# Reshaping a nanobody against a DUF4258 protein

The target was a DUF4258 domain-containing protein from Pseudonocardiaceae, possibly one domain of a longer chain, and the binder was a 123-residue nanobody. All structures and binding effects described here were computed, and only experiments could confirm them.

Target sequence: MYSVVTDSEVVSQLKALPADALRSYDDAVLVLELAPWNGRSYNDEKPDCSMRELVFDNGFGTITYLILEDQREVHVLVVQWLG

Starting nanobody: QVQLQESGGGLVQAGGSLRLSCAASERIFRRFDVGWFRQAPGREREFLAQIRWDGSSTYYAESVKDRTTISRDNAKNTVYLEMNNLNADDTGIYFCAAVGAGPDGGLIAAVYWGQGTQVTVSS

Residues are numbered sequentially along each chain, without an antibody numbering scheme.

The starting design lay against a helical stretch of the target. Nanobody framework residues F37, F47 and W113 together covered the target's L30, L34 and M1. In CDR2, Q50 hydrogen-bonded to the backbone of target L34, and Y59 rested against target R72. CDR3 placed V99 and V111 along the helix and I108 against V55, on a target strand. Its A109 met the target's A28, V31 and L54 and formed a backbone-to-backbone hydrogen bond with V55.

Each step changed the nanobody and was compared with the reference, the best design up to that point.

## Step 1: A97P

A97P ranked far lower than the starting design, and the complex could not be modelled with confidence. A97, at the base of CDR3, had made no lasting contact with the target. Proline restricts the backbone and lacks an amide hydrogen, so it may have disturbed the strand that leads into the loop.

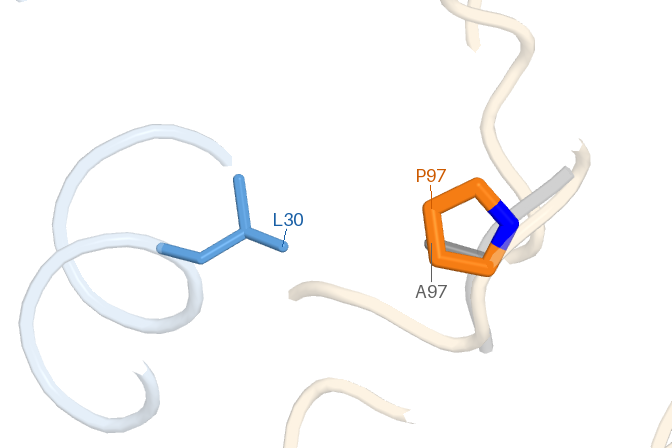
A97P is overlaid on the earlier pose near target L30, with the old side chain gray, the new one orange and target residues blue. Here and below, any dashes link polar atoms that lie close in one sampled model; only those that persist from model to model count as bonds in the text.

## Step 2: Y59H

With Y59H, the design came out far behind in the prediction. The CDR2 tyrosine had leaned on target R72, whereas the histidine variant found no reliable placement. Aromatic rings suit arginine's flat, charged end, and the smaller ring may have offered too little support in this particular design.

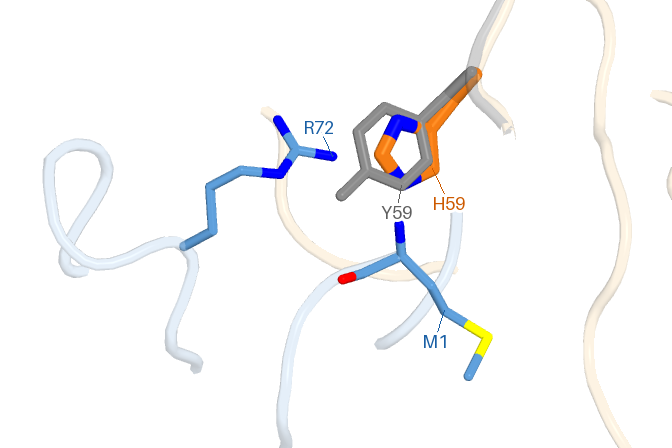
Y59H is overlaid on the earlier pose beside target M1 and R72.

## Step 3: I28T/G102D/L107R

I28T/G102D/L107R ranked far higher and became the reference. Neither position 28 in CDR1 nor 102 in CDR3 held a steady target contact before or after. L107 in CDR3 had only grazed the target's R40, L54 and V55. R107 lay against R40, hydrogen-bonded to the backbone of N38 and paired its own backbone with that of V55. Nanobody D33 also gained contact with target A35, while V99 lost target V31.

Firmer anchoring at 107 is a plausible explanation, although the three changes came together and none can be credited alone.

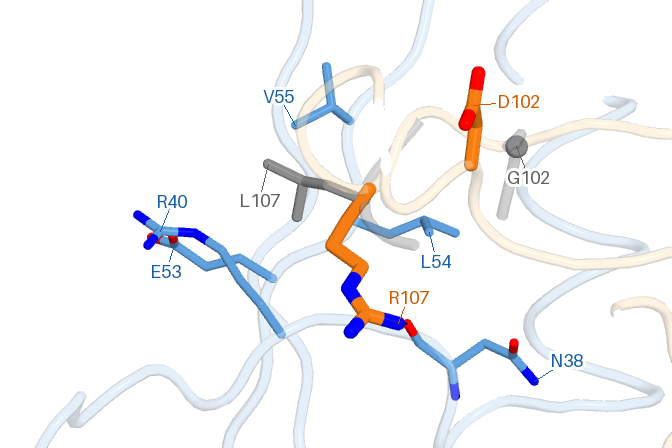
L107R and G102D are shown with target N38, R40, E53, L54 and V55.

## Step 4: I108T/A109T/A110I

The prediction put I108T/A109T/A110I far behind, with no dependable binding arrangement. In this part of CDR3, I108 had pressed on target V55, A109 had fitted against A28 and L54 while bonding to V55, and A110 had brushed V31. The threonines brought hydroxyl groups to a nonpolar surface, and positions 109 and 110 both grew bulkier. Any of these changes could have upset the fit.

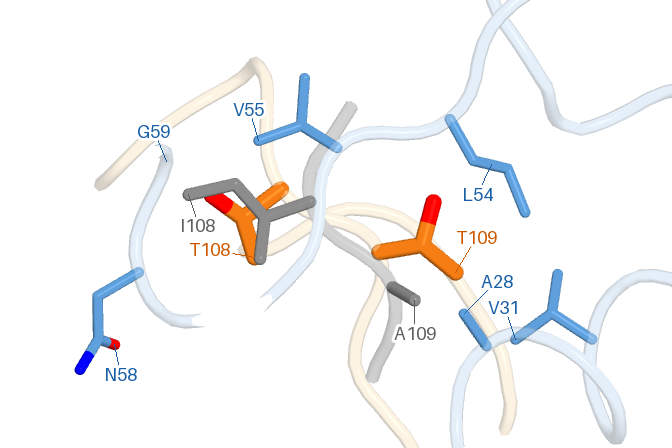
A109T and I108T appear with target A28, V31, L54, V55, N58 and G59.

## Step 5: D33Q/G100Y

D33Q/G100Y ranked far lower and left the nanobody's placement uncertain. D33 in CDR1 had touched target A35, and G100 in CDR3 had just reached target V31 and N38. Tyrosine may have crowded the helix where glycine needed almost no room, but the longer, uncharged side chain at 33 could also have contributed.

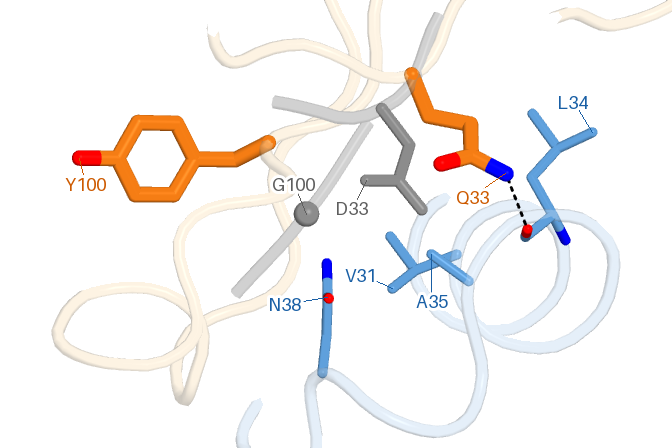
D33Q and G100Y are drawn with target V31, L34, A35 and N38.

## Step 6: A101P

A101P came out far behind in the prediction. Proline kept this CDR3 position's contact with target N38 and added L54, and nanobody V99 regained target V31. However, F37 lost target M1, V99 lost L30 and A109 lost L54. The rigid ring apparently shifted the loop, gaining locally at the expense of its neighbours.

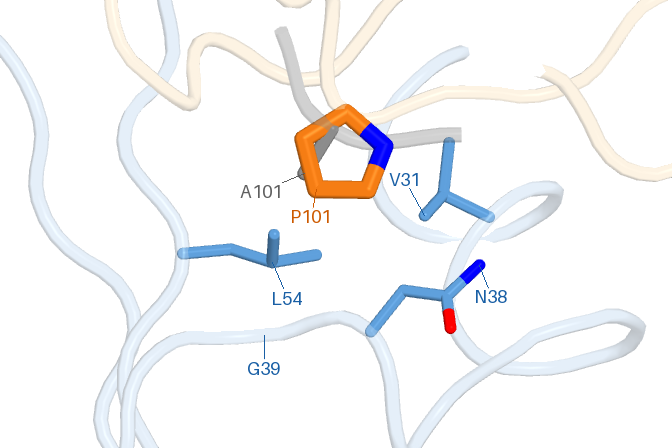
A101P is shown among target V31, N38, G39 and L54.

## Step 7: V111A

The design carrying V111A ranked far lower, and no convincing complex emerged. V111 in CDR3 had covered D27 and L30 on the target helix. Alanine lacks valine's branching methyl groups, so it probably left that surface poorly filled.

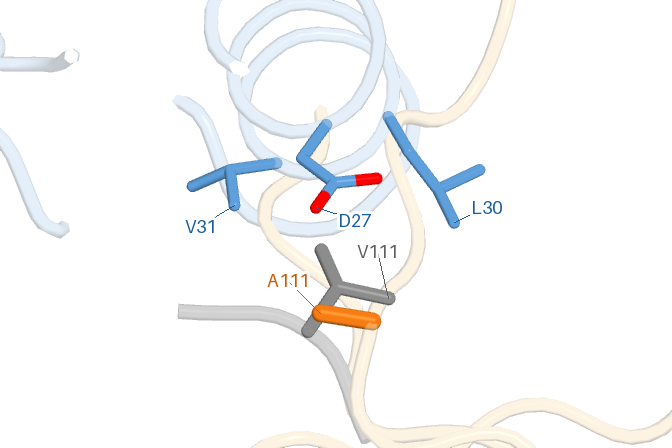
V111A is overlaid on the earlier pose with target D27, L30 and V31.

## Step 8: Y59L

Y59L fell far behind the reference in the prediction. Where tyrosine had rested on target R72, leucine only skimmed R72 and M1. Nanobody F37 lost target M1, although V99 picked up V31. Hydrophobicity alone seemed insufficient here, perhaps because leucine offers arginine no flat ring.

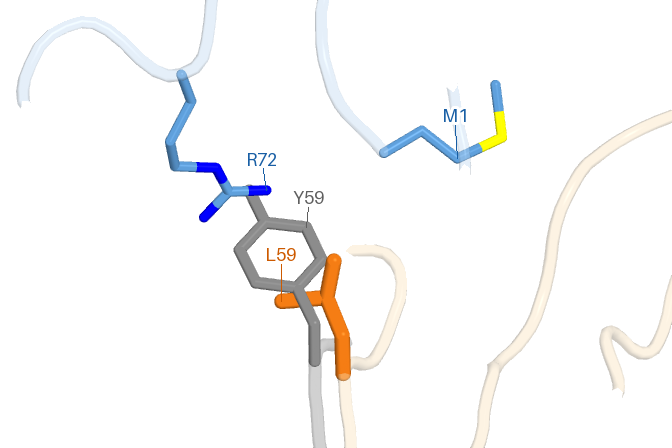
Y59L appears beside target M1 and R72.

## Step 9: V99D/G100T/G106P

V99D/G100T/G106P ranked far lower, without a trustworthy model of the complex. V99 had sat against the target's L30 and L34, while G100 lightly touched V31 and N38, and G106 lightly touched V55. Placing a charged aspartate against leucines is likely to be costly. Replacing two glycines also restricted CDR3, so the cause could not be isolated.

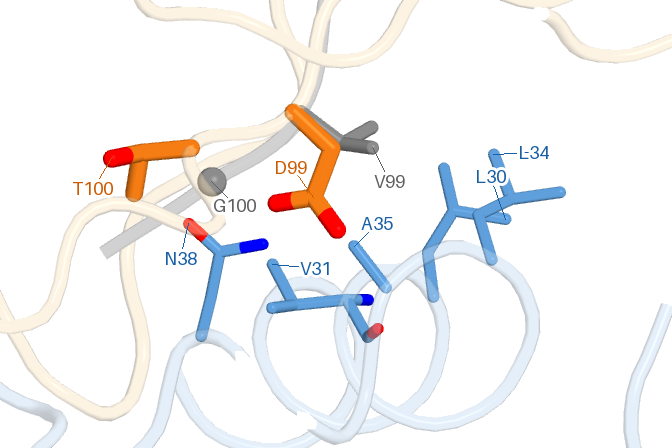
V99D and G100T are overlaid on the earlier pose with target L30, V31, L34, A35 and N38.

## Step 10: R107N

R107N came out ahead in the prediction and was carried forward. Asparagine kept the contact with target R40 and the backbone pairing with V55. It exchanged arginine's hydrogen bond to the N38 backbone for bonds to the backbones of R40 and E53, while nanobody F37 lost target M1. The short amide may have suited these backbone groups better, and it removed a positive charge from beside R40.

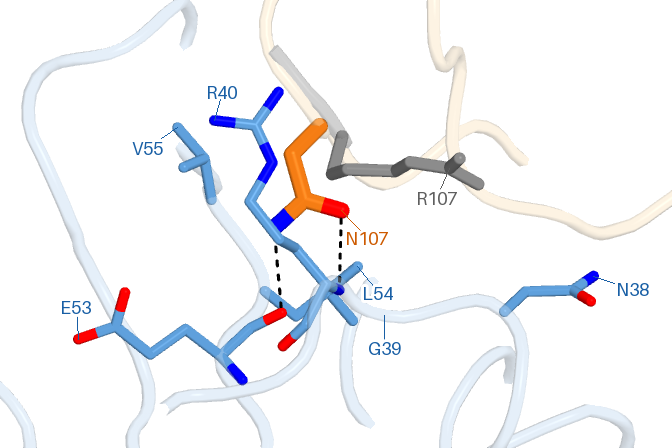
R107N is shown with target N38, G39, R40, E53, L54 and V55.

## Step 11: Y59H/A110E

Y59H/A110E ranked higher, giving a new reference. Y59 had by now been touching both M1 and R72 of the target, and H59 kept only R72. E110, like the alanine before it, merely brushed target V31. Elsewhere, nanobody Q50 gained a hydrogen bond to the backbone of target M1, F37 recovered M1 and V99 recovered V31.

Y59H alone had ranked far lower in step 2. The difference could lie in A110E or in the changes adopted in between, and the contacts did not settle which. A change's effect can depend on the sequence around it.

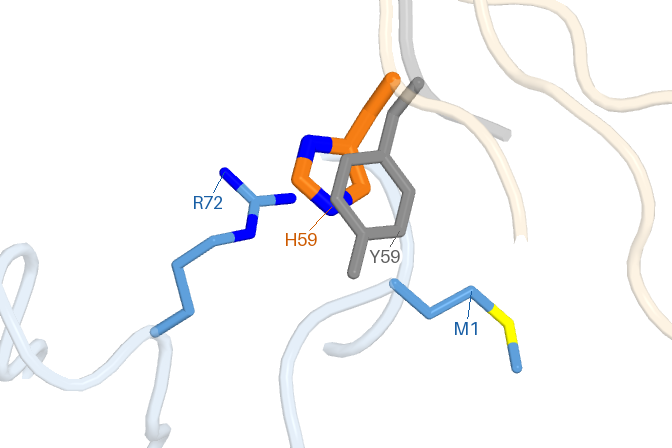
Y59H is drawn next to target M1 and R72.

## Step 12: G100L

G100L landed far behind in the prediction. Glycine had made only faint contact with target V31 and N38, whereas the leucine's backbone hydrogen-bonded to N38. Nanobody F37 gained target L30, and N107 gained G39. But both F37 and F47 lost target L34, and V99 lost L30. Making room for the side chain seems to have loosened the hydrophobic centre of the interface.

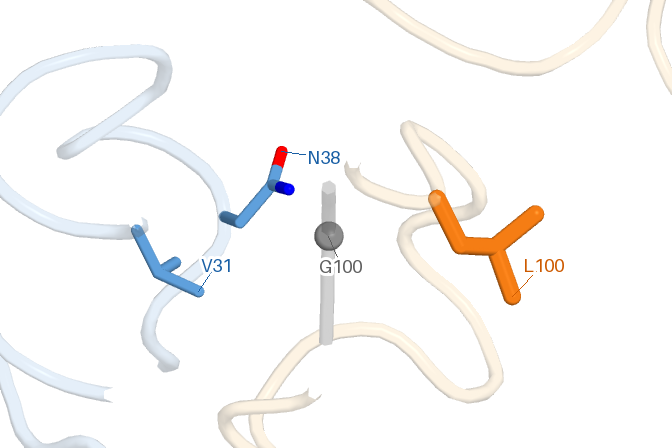
G100L is shown near target V31 and N38.

## Step 13: N107F

N107F ranked higher and took over as the reference. Phenylalanine gave up the hydrogen bonds to the backbones of target R40 and E53, but it lay across G39 and R40 and preserved the backbone pairing with V55. Nanobody F37 also gained target L30. A broad ring over an exposed glycine and an arginine may have been worth more than polar bonds that must compete with water.

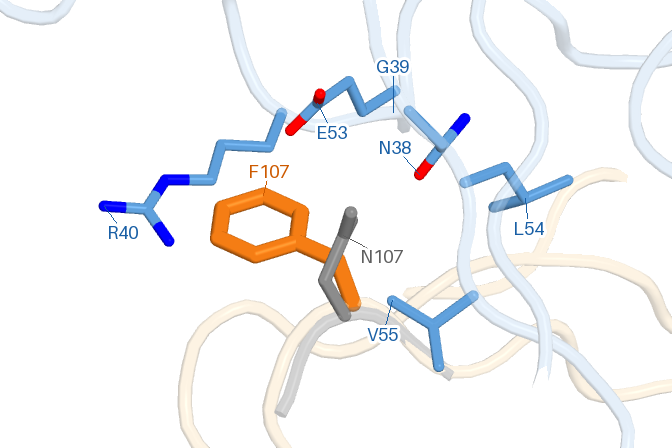
N107F appears with target N38, G39, R40, E53, L54 and V55.

## Step 14: G35D

With G35D, the design ranked far lower and had no well-defined bound position. G35 in CDR1 had been just within reach of target L34. Aspartate probably introduced both bulk and an unpartnered charge beside that leucine.

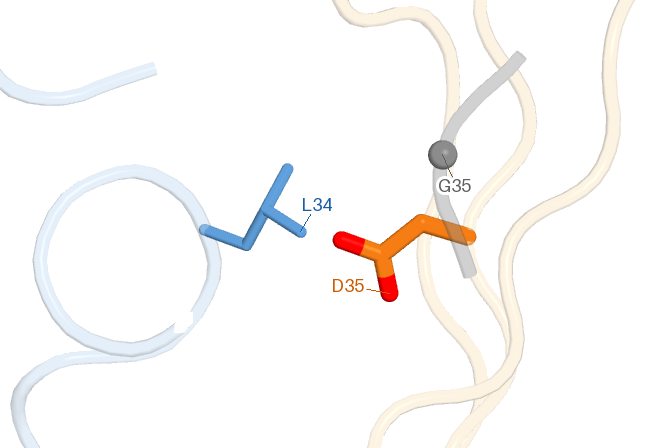
G35D is shown beside target L34.

## Step 15: D33N/G100K/F107W

D33N/G100K/F107W came out far behind, and the prediction could not place it reliably. D33 had met target A35, G100 had grazed V31 and N38, and F107 had covered G39 and R40 while bonding to V55. Lysine at 100 is a reasonable suspect given step 12, but neither asparagine at 33 nor tryptophan at 107 was tested alone.

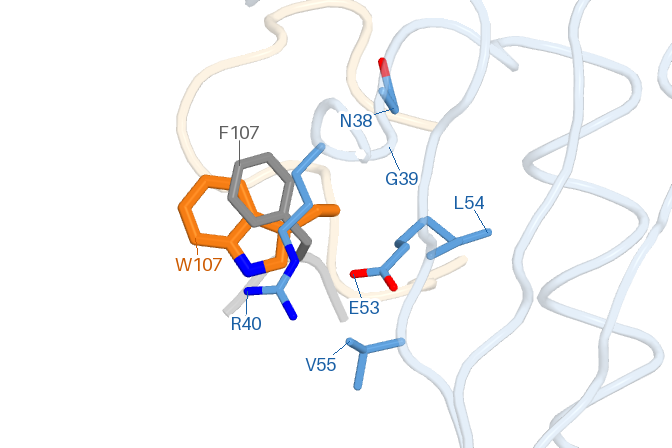
F107W is drawn with target N38, G39, R40, E53, L54 and V55.

## Step 16: G35F

G35F ranked far lower. The new ring made fuller contact with target L34 than glycine had, and nanobody D33 traded its contact with target A35 for a hydrogen bond to N38. Yet F47 lost target L34 and F37 lost L30. Since both a charged and a nonpolar replacement ranked far lower, space was probably the limit at position 35.

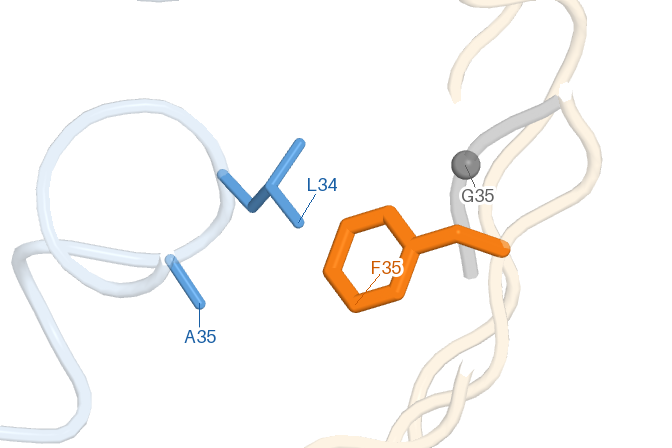
G35F appears next to target L34 and A35.

## Step 17: F107V

F107V came out behind in the prediction, so phenylalanine stayed. Valine retained the contact with target R40 and the backbone bond to V55 but no longer reached G39. It presumably covered too little of the target loop to match the ring.

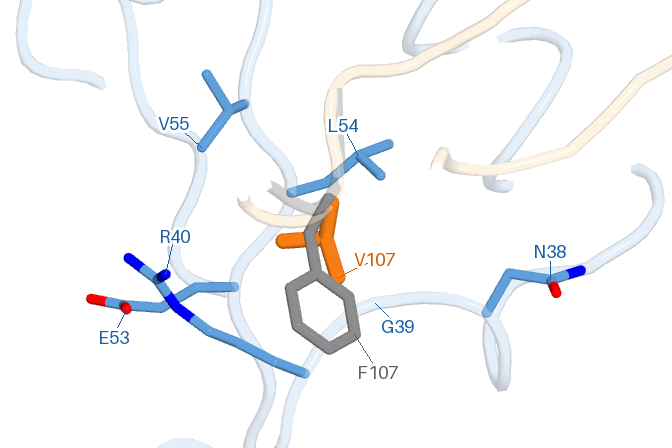
F107V is shown with target N38, G39, R40, E53, L54 and V55.

## The final design and what the target favors

The best design was the one from step 13, carrying I28T/Y59H/G102D/L107F/A110E. It ranked far higher than the start, and its interface was modelled with confidence.

Final nanobody: QVQLQESGGGLVQAGGSLRLSCAASERTFRRFDVGWFRQAPGREREFLAQIRWDGSSTHYAESVKDRTTISRDNAKNTVYLEMNNLNADDTGIYFCAAVGADPDGGFIAEVYWGQGTQVTVSS

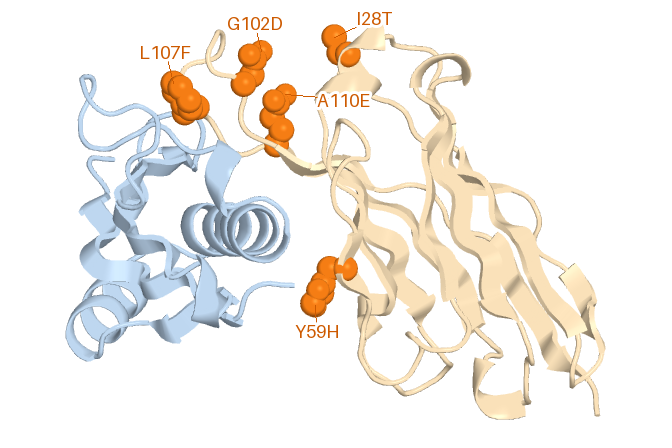
The whole final complex is shown with the target pale blue, the nanobody pale orange and side chains that differ from the start as orange spheres.

The predictions favored nonpolar coverage of the target's L30, V31 and L34, supplied by nanobody F37, F47, V99, V111 and W113, with Q50 bonding to the target backbone at M1 and L34. Along the target strand, they favored keeping hydrophobic I108 and small A109, with the backbones of 107 and 109 paired to V55. At 107, phenylalanine over target G39 and R40 did best, ahead of asparagine and valine. Target R72 appeared to prefer a ring at nanobody position 59, with histidine succeeding only alongside other changes.

The predictions argued against replacing the nanobody's glycines at 35 and 100, putting proline at 97 or 101, or shrinking V111. Polar replacements at 99, 108 and 109 also looked risky, although they were tried only in combinations. New contacts tended not to pay when they cost the nanobody part of its modelled hold on target L30 and L34.